# Mutations at the interface of a minibinder and a bacterial nitroreductase

The target is a bacterial protein of the deazaflavin-dependent nitroreductase family: MGDAVAEATEDNRGDWADQHLATYLSSGGARGHLLNLEQAGGRAFTTHCLLRVQGRTSGRTYIKPLIYGNVGGELVVVASKGGADTHPEWYRNIRASDTVDVQIATEAFEATWREPDDEERHEVWAFMTHLYPPYITYQQSTSRRIPLVMLAIGKPIDVFTA

The starting design is a 72-residue minibinder: MTEQALKHLDQAQELLNEYFKEMRKSNDPEEVEKIYKRYKKKVRKSDFSPETKRNALRLMRFRFKIELEEVQ

Computed backbone of the complex, before any changes:
Amino acid sequence: MGDAVAEATEDNRGDWADQHLATYLSSGGARGHLLNLEQAGGRAFTTHCLLRVQGRTSGRTYIKPLIYGNVGGELVVVASKGGADTHPEWYRNIRASDTVDVQIATEAFEATWREPDDEERHEVWAFMTHLYPPYITYQQSTSRRIPLVMLAIGKPIDVFTA
Amino acid sequence: MTEQALKHLDQAQELLNEYFKEMRKSNDPEEVEKIYKRYKKKVRKSDFSPETKRNALRLMRFRFKIELEEVQ
């Protein structure tokens, strides 16, 4: 267990996560954007993006499906890793770069990232825990303050391929 | 986030759920277009925040295009 926040949407099972990513990629985003997460304690229609980051050490490209919300014109993703005591690797990789790539259904973009200050975090956390209630339990499971990452969408790019 | 904003998020989710369910049952382009127009009007007339409306309309547009293509 202990997988990234987006992987919690599939009960952190490896073959489901691999299938979700594969479906999202092979369909050009027509499938994979909306998942029913009621069995995980979520909602019938939960939005997912793909985040494409470069490994900070390896230089390899990694693509991760993540639950996202929209707040103030920015996307929000949550580095919960299912409530584990360590940050997900995608979060550590984002912090090593000025930009990331994000795909939202059938559209993809370059993006910049930021983390909200404490006051903004309070409001955005309330939004994200309403969007996906299990985040509450994940935060309770760790002393780590689960990071929120705001993504500002920039220029369009080609949708992701494997 | 205000209590009313959270209530509107719930209401928008319920409306989208109804929309997705109706779209799944439709089997011709005229019905798909009627469903899309009806729910778009509901969102536009709602008390939802502009952000909630934009998010709902984007999701509806995505499904409309896919469903319309599937039935043609």

Binder helix 1 lies across target F127 and H130, both helical, and target loop residues L34, R43 and F45. Binder helix 3 meets target A30, T47, A105 and the stretch from N70 to G72. All structures and effects on binding reported here come from computation, not experiment. Mutated positions always belong to the binder.

## Helix 3 at the target's G72 loop

The first mutant changes E to A at position 51, where the glutamate rests against target V71 and hydrogen bonds to the backbone of G72. With alanine installed, the binder is predicted to be inferior to the starting design. No reliable pose emerges, but a methyl side chain cannot make that hydrogen bond, which may account for the loss.

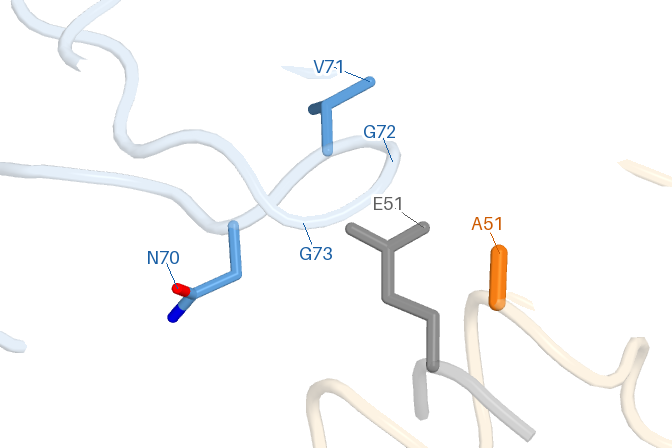
E to A at position 51 beside target N70 to G73, with the old side chain gray, the new one orange and target residues blue. Here and below, any dashes link polar atoms that lie close in one sampled model; only those that persist from model to model count as bonds in the text.

Changing E to Y at position 51 offers target V71 and G72 an aromatic ring instead. This may render the binder less potent than the starting design in predicted binding. The mutant's placement is uncertain; possibly the rigid ring cannot meet the loop as glutamate does. E51 stays.

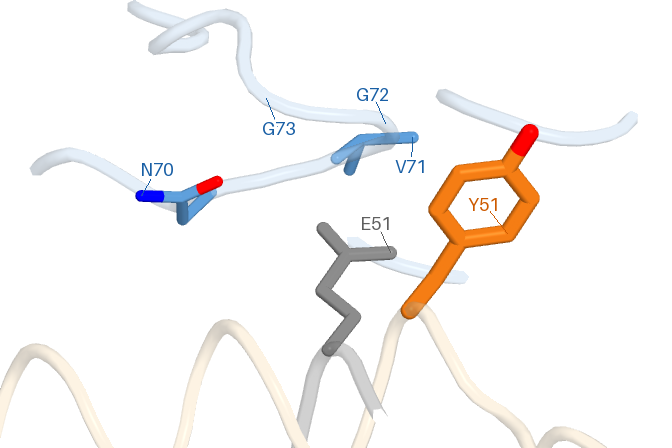
E to Y at position 51, with target N70, V71, G72 and G73.

## Helix 1 and the N-terminus along target F45, F127 and H130

The next mutation is L to M at position 6, whose leucine lies against target H130. The computed verdict is reduced binding relative to the starting design. The modelled complex is too uncertain to show why, though flexible methionine may fit the histidine ring less snugly than branched leucine.

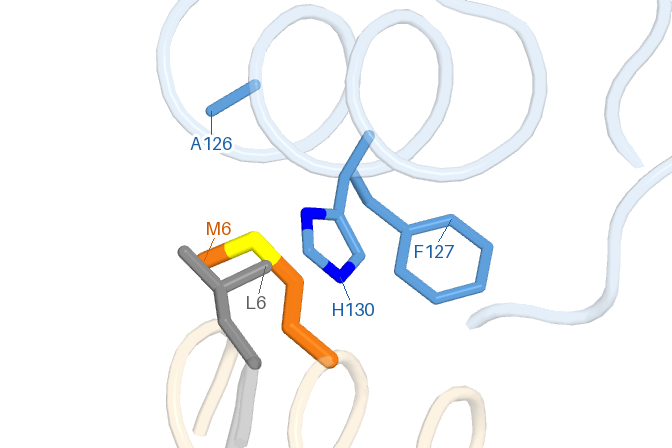
L to M at position 6, near target A126, F127 and H130.

L to K at position 9 replaces a leucine that touches target F127 and H130. Given this mutation, the binder is expected to bind worse than the starting design. There is no dependable pose, but a charged amine would plausibly be costly to bury against these rings.

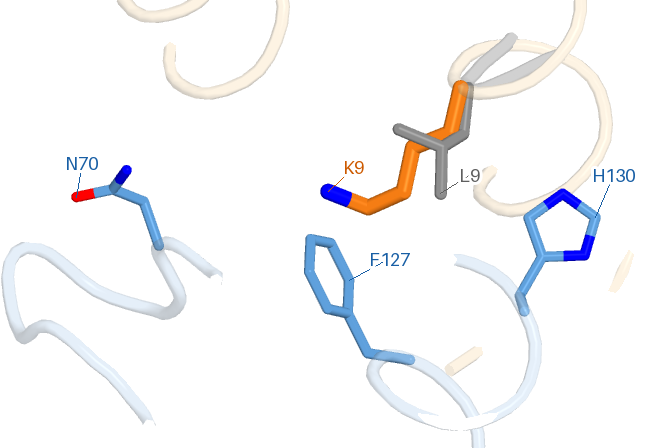
L to K at position 9, laid onto the earlier design's pose, with target N70, F127 and H130.

Q to Y at position 13 replaces a glutamine that hydrogen bonds to the backbone of target F45. The mutation is predicted to be a large improvement. The tyrosine lies against target R43, F45 and L131, and its broad ring probably buries nonpolar surface that glutamine leaves uncovered. This mutant becomes the best design so far.

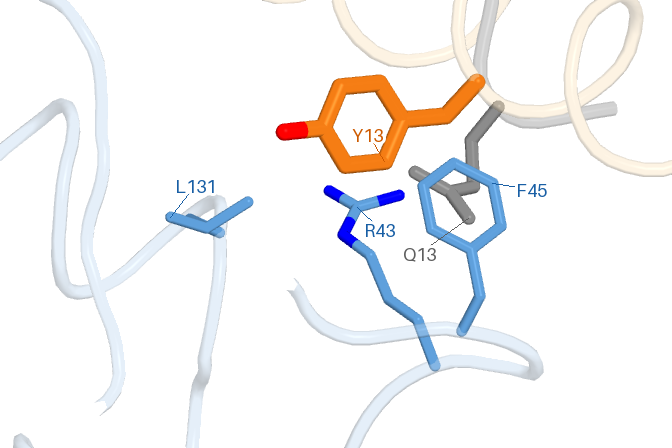
Q to Y at position 13, among target R43, F45 and L131.

On that background, L to D at position 16 alters another residue in contact with target F45. With aspartate installed, the model indicates a far inferior binder, and L16 is kept. The complex is not placed with confidence. A short, charged side chain is presumably a poor partner for a phenyl ring, which cannot replace the water it must shed.

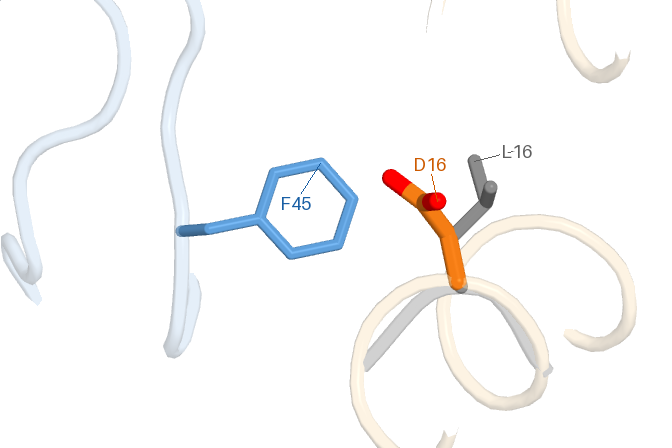
L to D at position 16, laid onto the earlier design's pose, with target F45.

M to P at position 1 changes the N-terminal residue, which touches target F127 and hydrogen bonds through its backbone to target E123. The prediction is that this renders the binder more potent at binding. Proline sits against target E123, A126 and F127 without the hydrogen bond, suggesting that the fit of its compact ring on the helix more than compensates. P1 is carried forward with Y13.

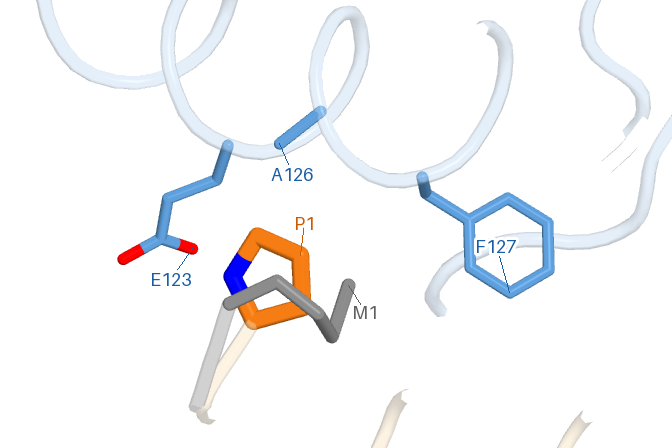
M to P at position 1, with target E123, A126 and F127.

A double mutant combines L to A at position 6 with N to F at position 17. L6 contacts target H130 through both packing and a backbone hydrogen bond, while N17 touches target F45. The computed verdict is greatly reduced binding against the best design so far. No trustworthy pose results. Alanine may leave H130 uncovered, or phenylalanine may crowd F45, and the effects cannot be separated.

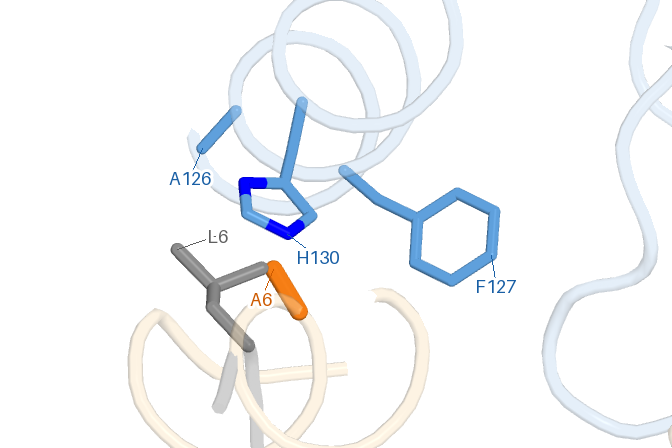
L to A at position 6, with target A126, F127 and H130.

Y to Q at position 13 restores the original glutamine where tyrosine meets target R43, F45 and L131. Given this reversion, the binder is expected to bind far worse. Its position on the target becomes uncertain, consistent with the ring serving as an anchor even when P1 is present. Y13 stays.

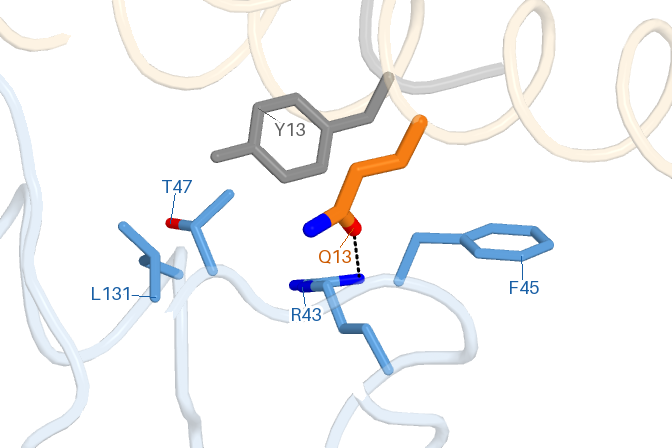
Y to Q at position 13, with target R43, F45, T47 and L131.

## Helix 3 at target G72 and E107

E to V at position 51 replaces the glutamate that still hydrogen bonds to the backbone of target G72. This is predicted to be a large setback. Valine only grazes target G72 and G73, and is probably too short and nonpolar to hold the loop. Elsewhere, binder L6 gains contact with target A126, while binder D10 loses its hydrogen bond to target H130.

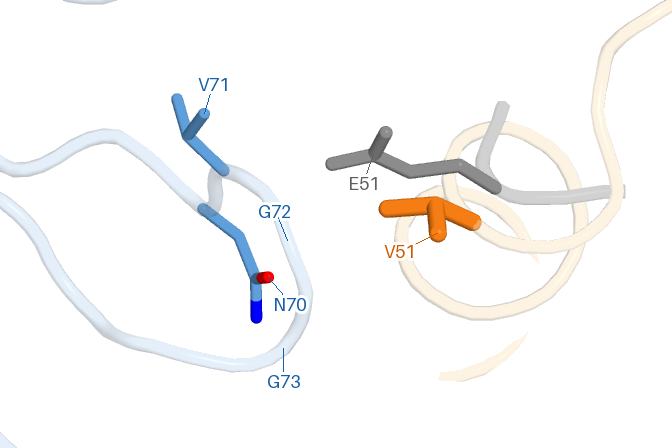
E to V at position 51, beside target N70 to G73.

The next mutant pairs R to H at position 61 with K to S at position 65. R61 has no consistent partner on the target, whereas K65 forms a salt bridge with target E107. With both installed, the binder is predicted to be far inferior to the best design so far. Its pose is unresolved. Loss of the salt bridge is a plausible cause, although position 61 may also contribute.

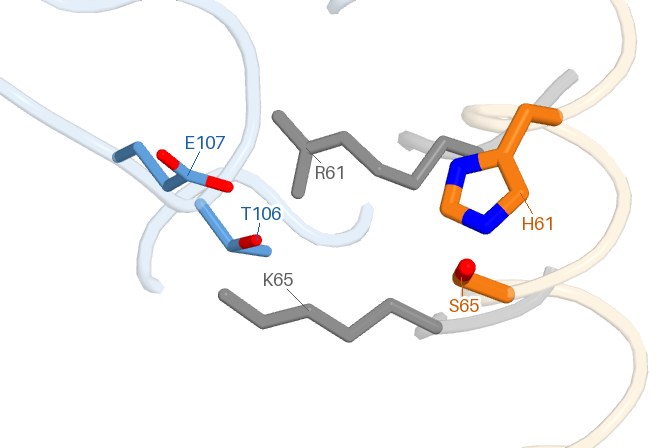
R to H at position 61 and K to S at position 65, with target T106 and E107.

E to H at position 51 exchanges the glutamate bonded to target G72 for another polar residue. In the model, this renders the binder less potent at binding, so E51 is retained. Histidine hydrogen bonds to the backbone of target N70 and lies against N70, V71 and G72. These contacts do not explain the decline; glutamate's charge or its particular bond to G72 may matter.

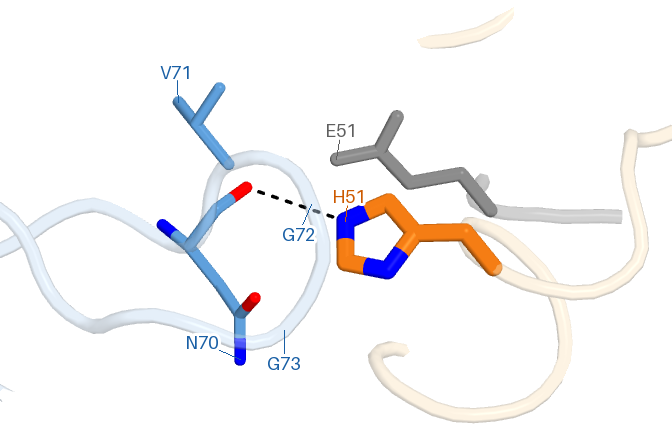
E to H at position 51, with target N70, V71, G72 and G73.

## Helix 1 and the N-terminus on the target's nonpolar surface

L to Q at position 9 comes together with Y to M at position 13. Here L9 touches target F127, and Y13 touches target R43, F45 and L131. The computed verdict is sharply reduced binding relative to the best design so far. No credible pose is available. Added polarity at 9 and loss of the ring at 13 could each be responsible, in line with the earlier single mutants.

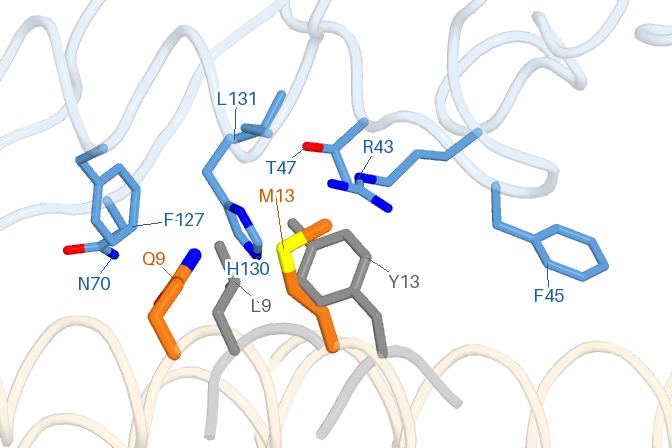
L to Q at position 9 and Y to M at position 13, with target residues including R43, F45, F127 and L131.

Another pair is L to F at position 9, next to target F127, and F to L at position 20, which contacts target L34 and F45. Given both, the binder is expected to bind better. F9 reaches target F127, H130 and L131, and L20 keeps its predecessor's partners. Binder Y13 gains hydrogen bonds to the backbone of target A44 and F45, while binder L6 loses its backbone bond to target H130 and binder L59 leaves target T47. Fuller packing at 9 may underlie the gain, but neither mutation is tested alone. Both join P1 and Y13 in the best design so far.

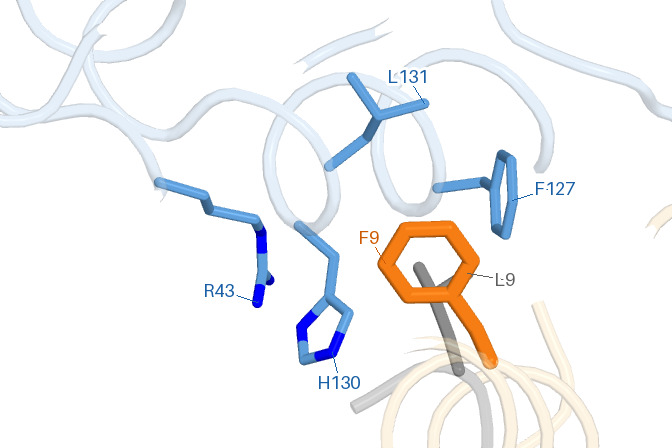
L to F at position 9, with target R43, F127, H130 and L131.

T to I at position 2 changes a loop residue with no lasting target contact. The mutation is predicted to be a wash and is not adopted. Isoleucine settles against target A126, but binder P1 loses touch with target E123 and A126, so the gain and loss appear to cancel.

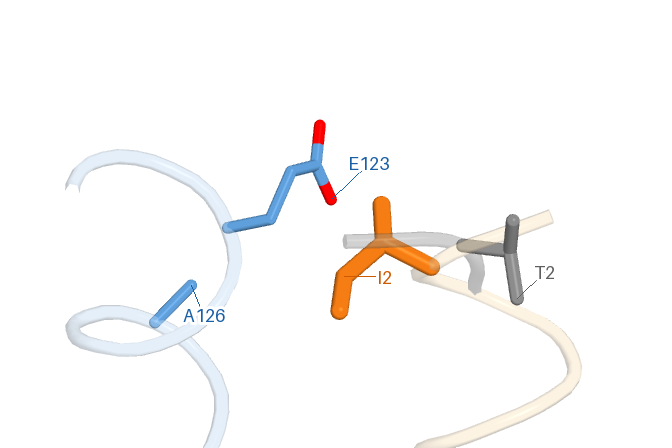
T to I at position 2, with target E123 and A126.

## Along helix 3

R to V at position 58 replaces an arginine that only brushes target L75, I104, E107 and F109. With valine installed, the binder is predicted to be far inferior, and R58 stays. Valine finds no stable contact, and the binder shifts. Binder F9, L59 and F62 gain contacts with target R43, F45 and H33, respectively. Meanwhile, binder Y13 loses its bond to target A44, and binder N17 and L20 part from target F45 and L34, respectively. Arginine's length or charge may help set the binder's orientation despite its light contacts.

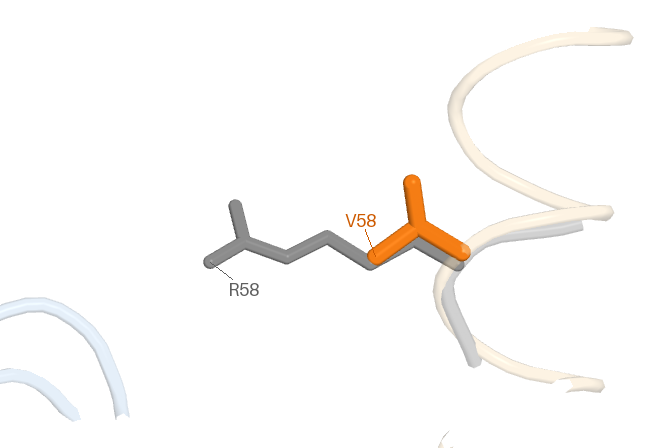
R to V at position 58, with the old binder laid onto the new pose and no target residue close enough to draw.

R to T at position 54 is combined with N to E at position 55. R54 makes no persistent contact, and N55 rests on target N70. The pair is expected to render the binder much less potent at binding than the best design so far. E55 stays against N70 and hydrogen bonds to target Y68 and N70, but binder E51 loses its bond to target G72 and binder P1 leaves target A126. The added negative charge near E51 may unsettle it, though neither mutation can be singled out.

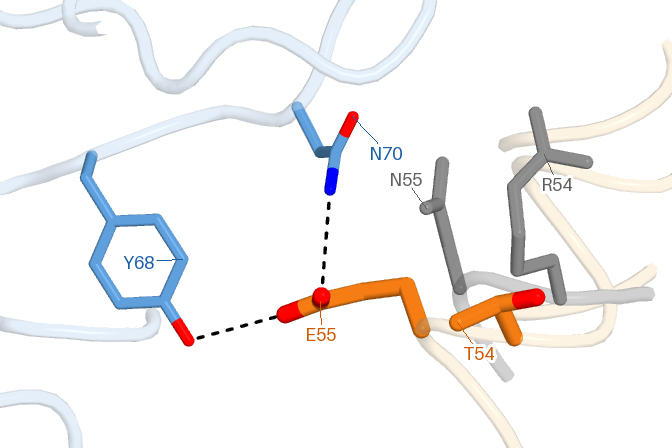
R to T at position 54 and N to E at position 55, with target Y68 and N70.

E to I at position 70 alters a binder residue that just skims target G2. The computed verdict is essentially unchanged binding, and the glutamate is kept. Isoleucine makes no regular contact, suggesting that this position lies at the margin of the interface.

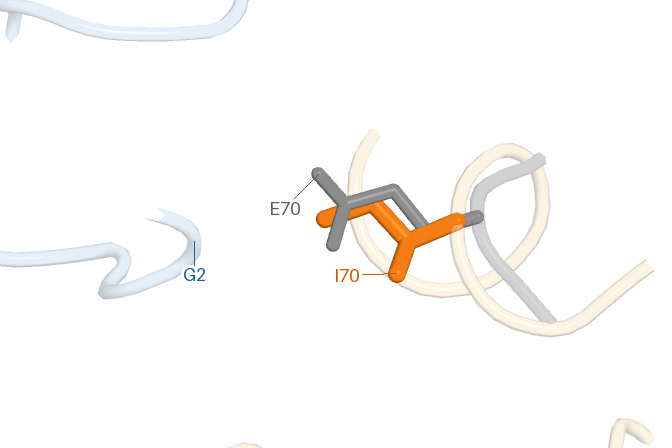
E to I at binder position 70, with target G2.

## Helix 1 at target H130 and L131

F to Y at position 9 adds a hydroxyl to the ring that meets target F127, H130 and L131. Given tyrosine, the binder is expected to bind about as well as the best design so far, and F9 is retained. Y9 keeps contact with H130 and L131 but not F127, so the site appears to accept either ring.

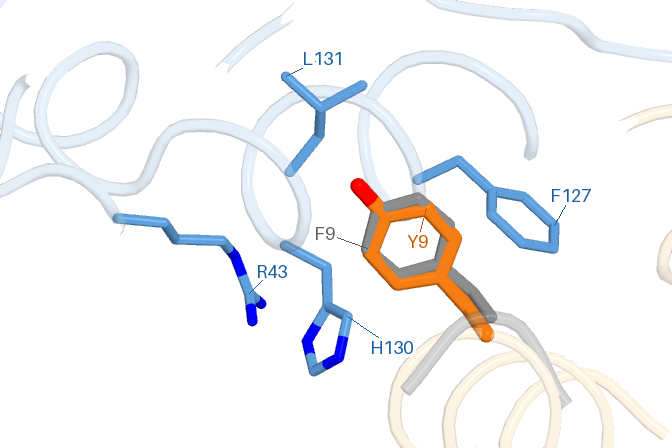
F to Y at position 9, with target R43, F127, H130 and L131.

## The whole interface

The best design overall carries M to P at position 1, L to F at position 9, Q to Y at position 13 and F to L at position 20. It is predicted to bind far better than the starting design, and its interface is modelled with confidence.

Its sequence is: PTEQALKHFDQAYELLNEYLKEMRKSNDPEEVEKIYKRYKKKVRKSDFSPETKRNALRLMRFRFKIELEEVQ

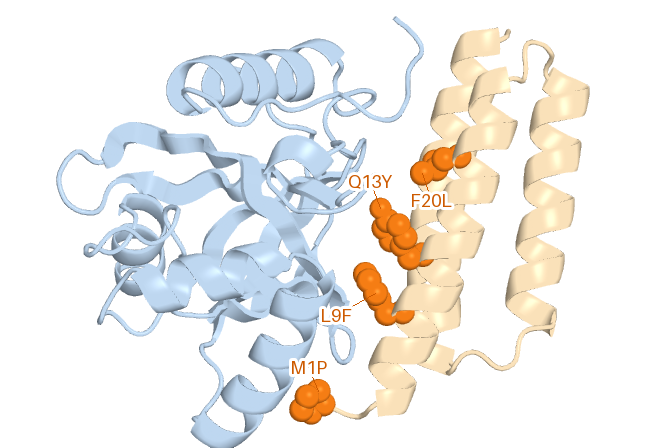
The final complex, with the target pale blue, the binder pale orange and side chains that differ from the start as orange spheres.

The predictions favor a helix 1 that covers target F45, F127, H130 and L131 with aromatic and nonpolar side chains. The clearest preference is for tyrosine at position 13, which combines packing against target R43 and F45 with hydrogen bonds to the loop backbone. Position 9 suits phenylalanine or tyrosine, at least alongside L20. Leucine is favored at positions 6 and 16, and proline at position 1. Binder D10 and R24 form salt bridges with target R43 and D3, respectively, although neither is tested by mutation.

On helix 3, the predictions favor keeping the charged residues that face the target. Glutamate at position 51, bonded to the backbone of target G72, outperforms alanine, valine, tyrosine and histidine, and arginine at 58 is strongly preferred to valine. Support for K65 opposite target E107, and for R54 and N55, comes only from double mutants. Binder F62 and I66 add untested packing around target I104 to E107.

The predictions argue against lysine at position 9, aspartate at 16 and removal of the ring at 13. They also caution against judging a mutation by its new contacts alone: new hydrogen bonds at positions 51 and 55 accompany weaker predicted binding, in both cases with the bond to target G72 lost.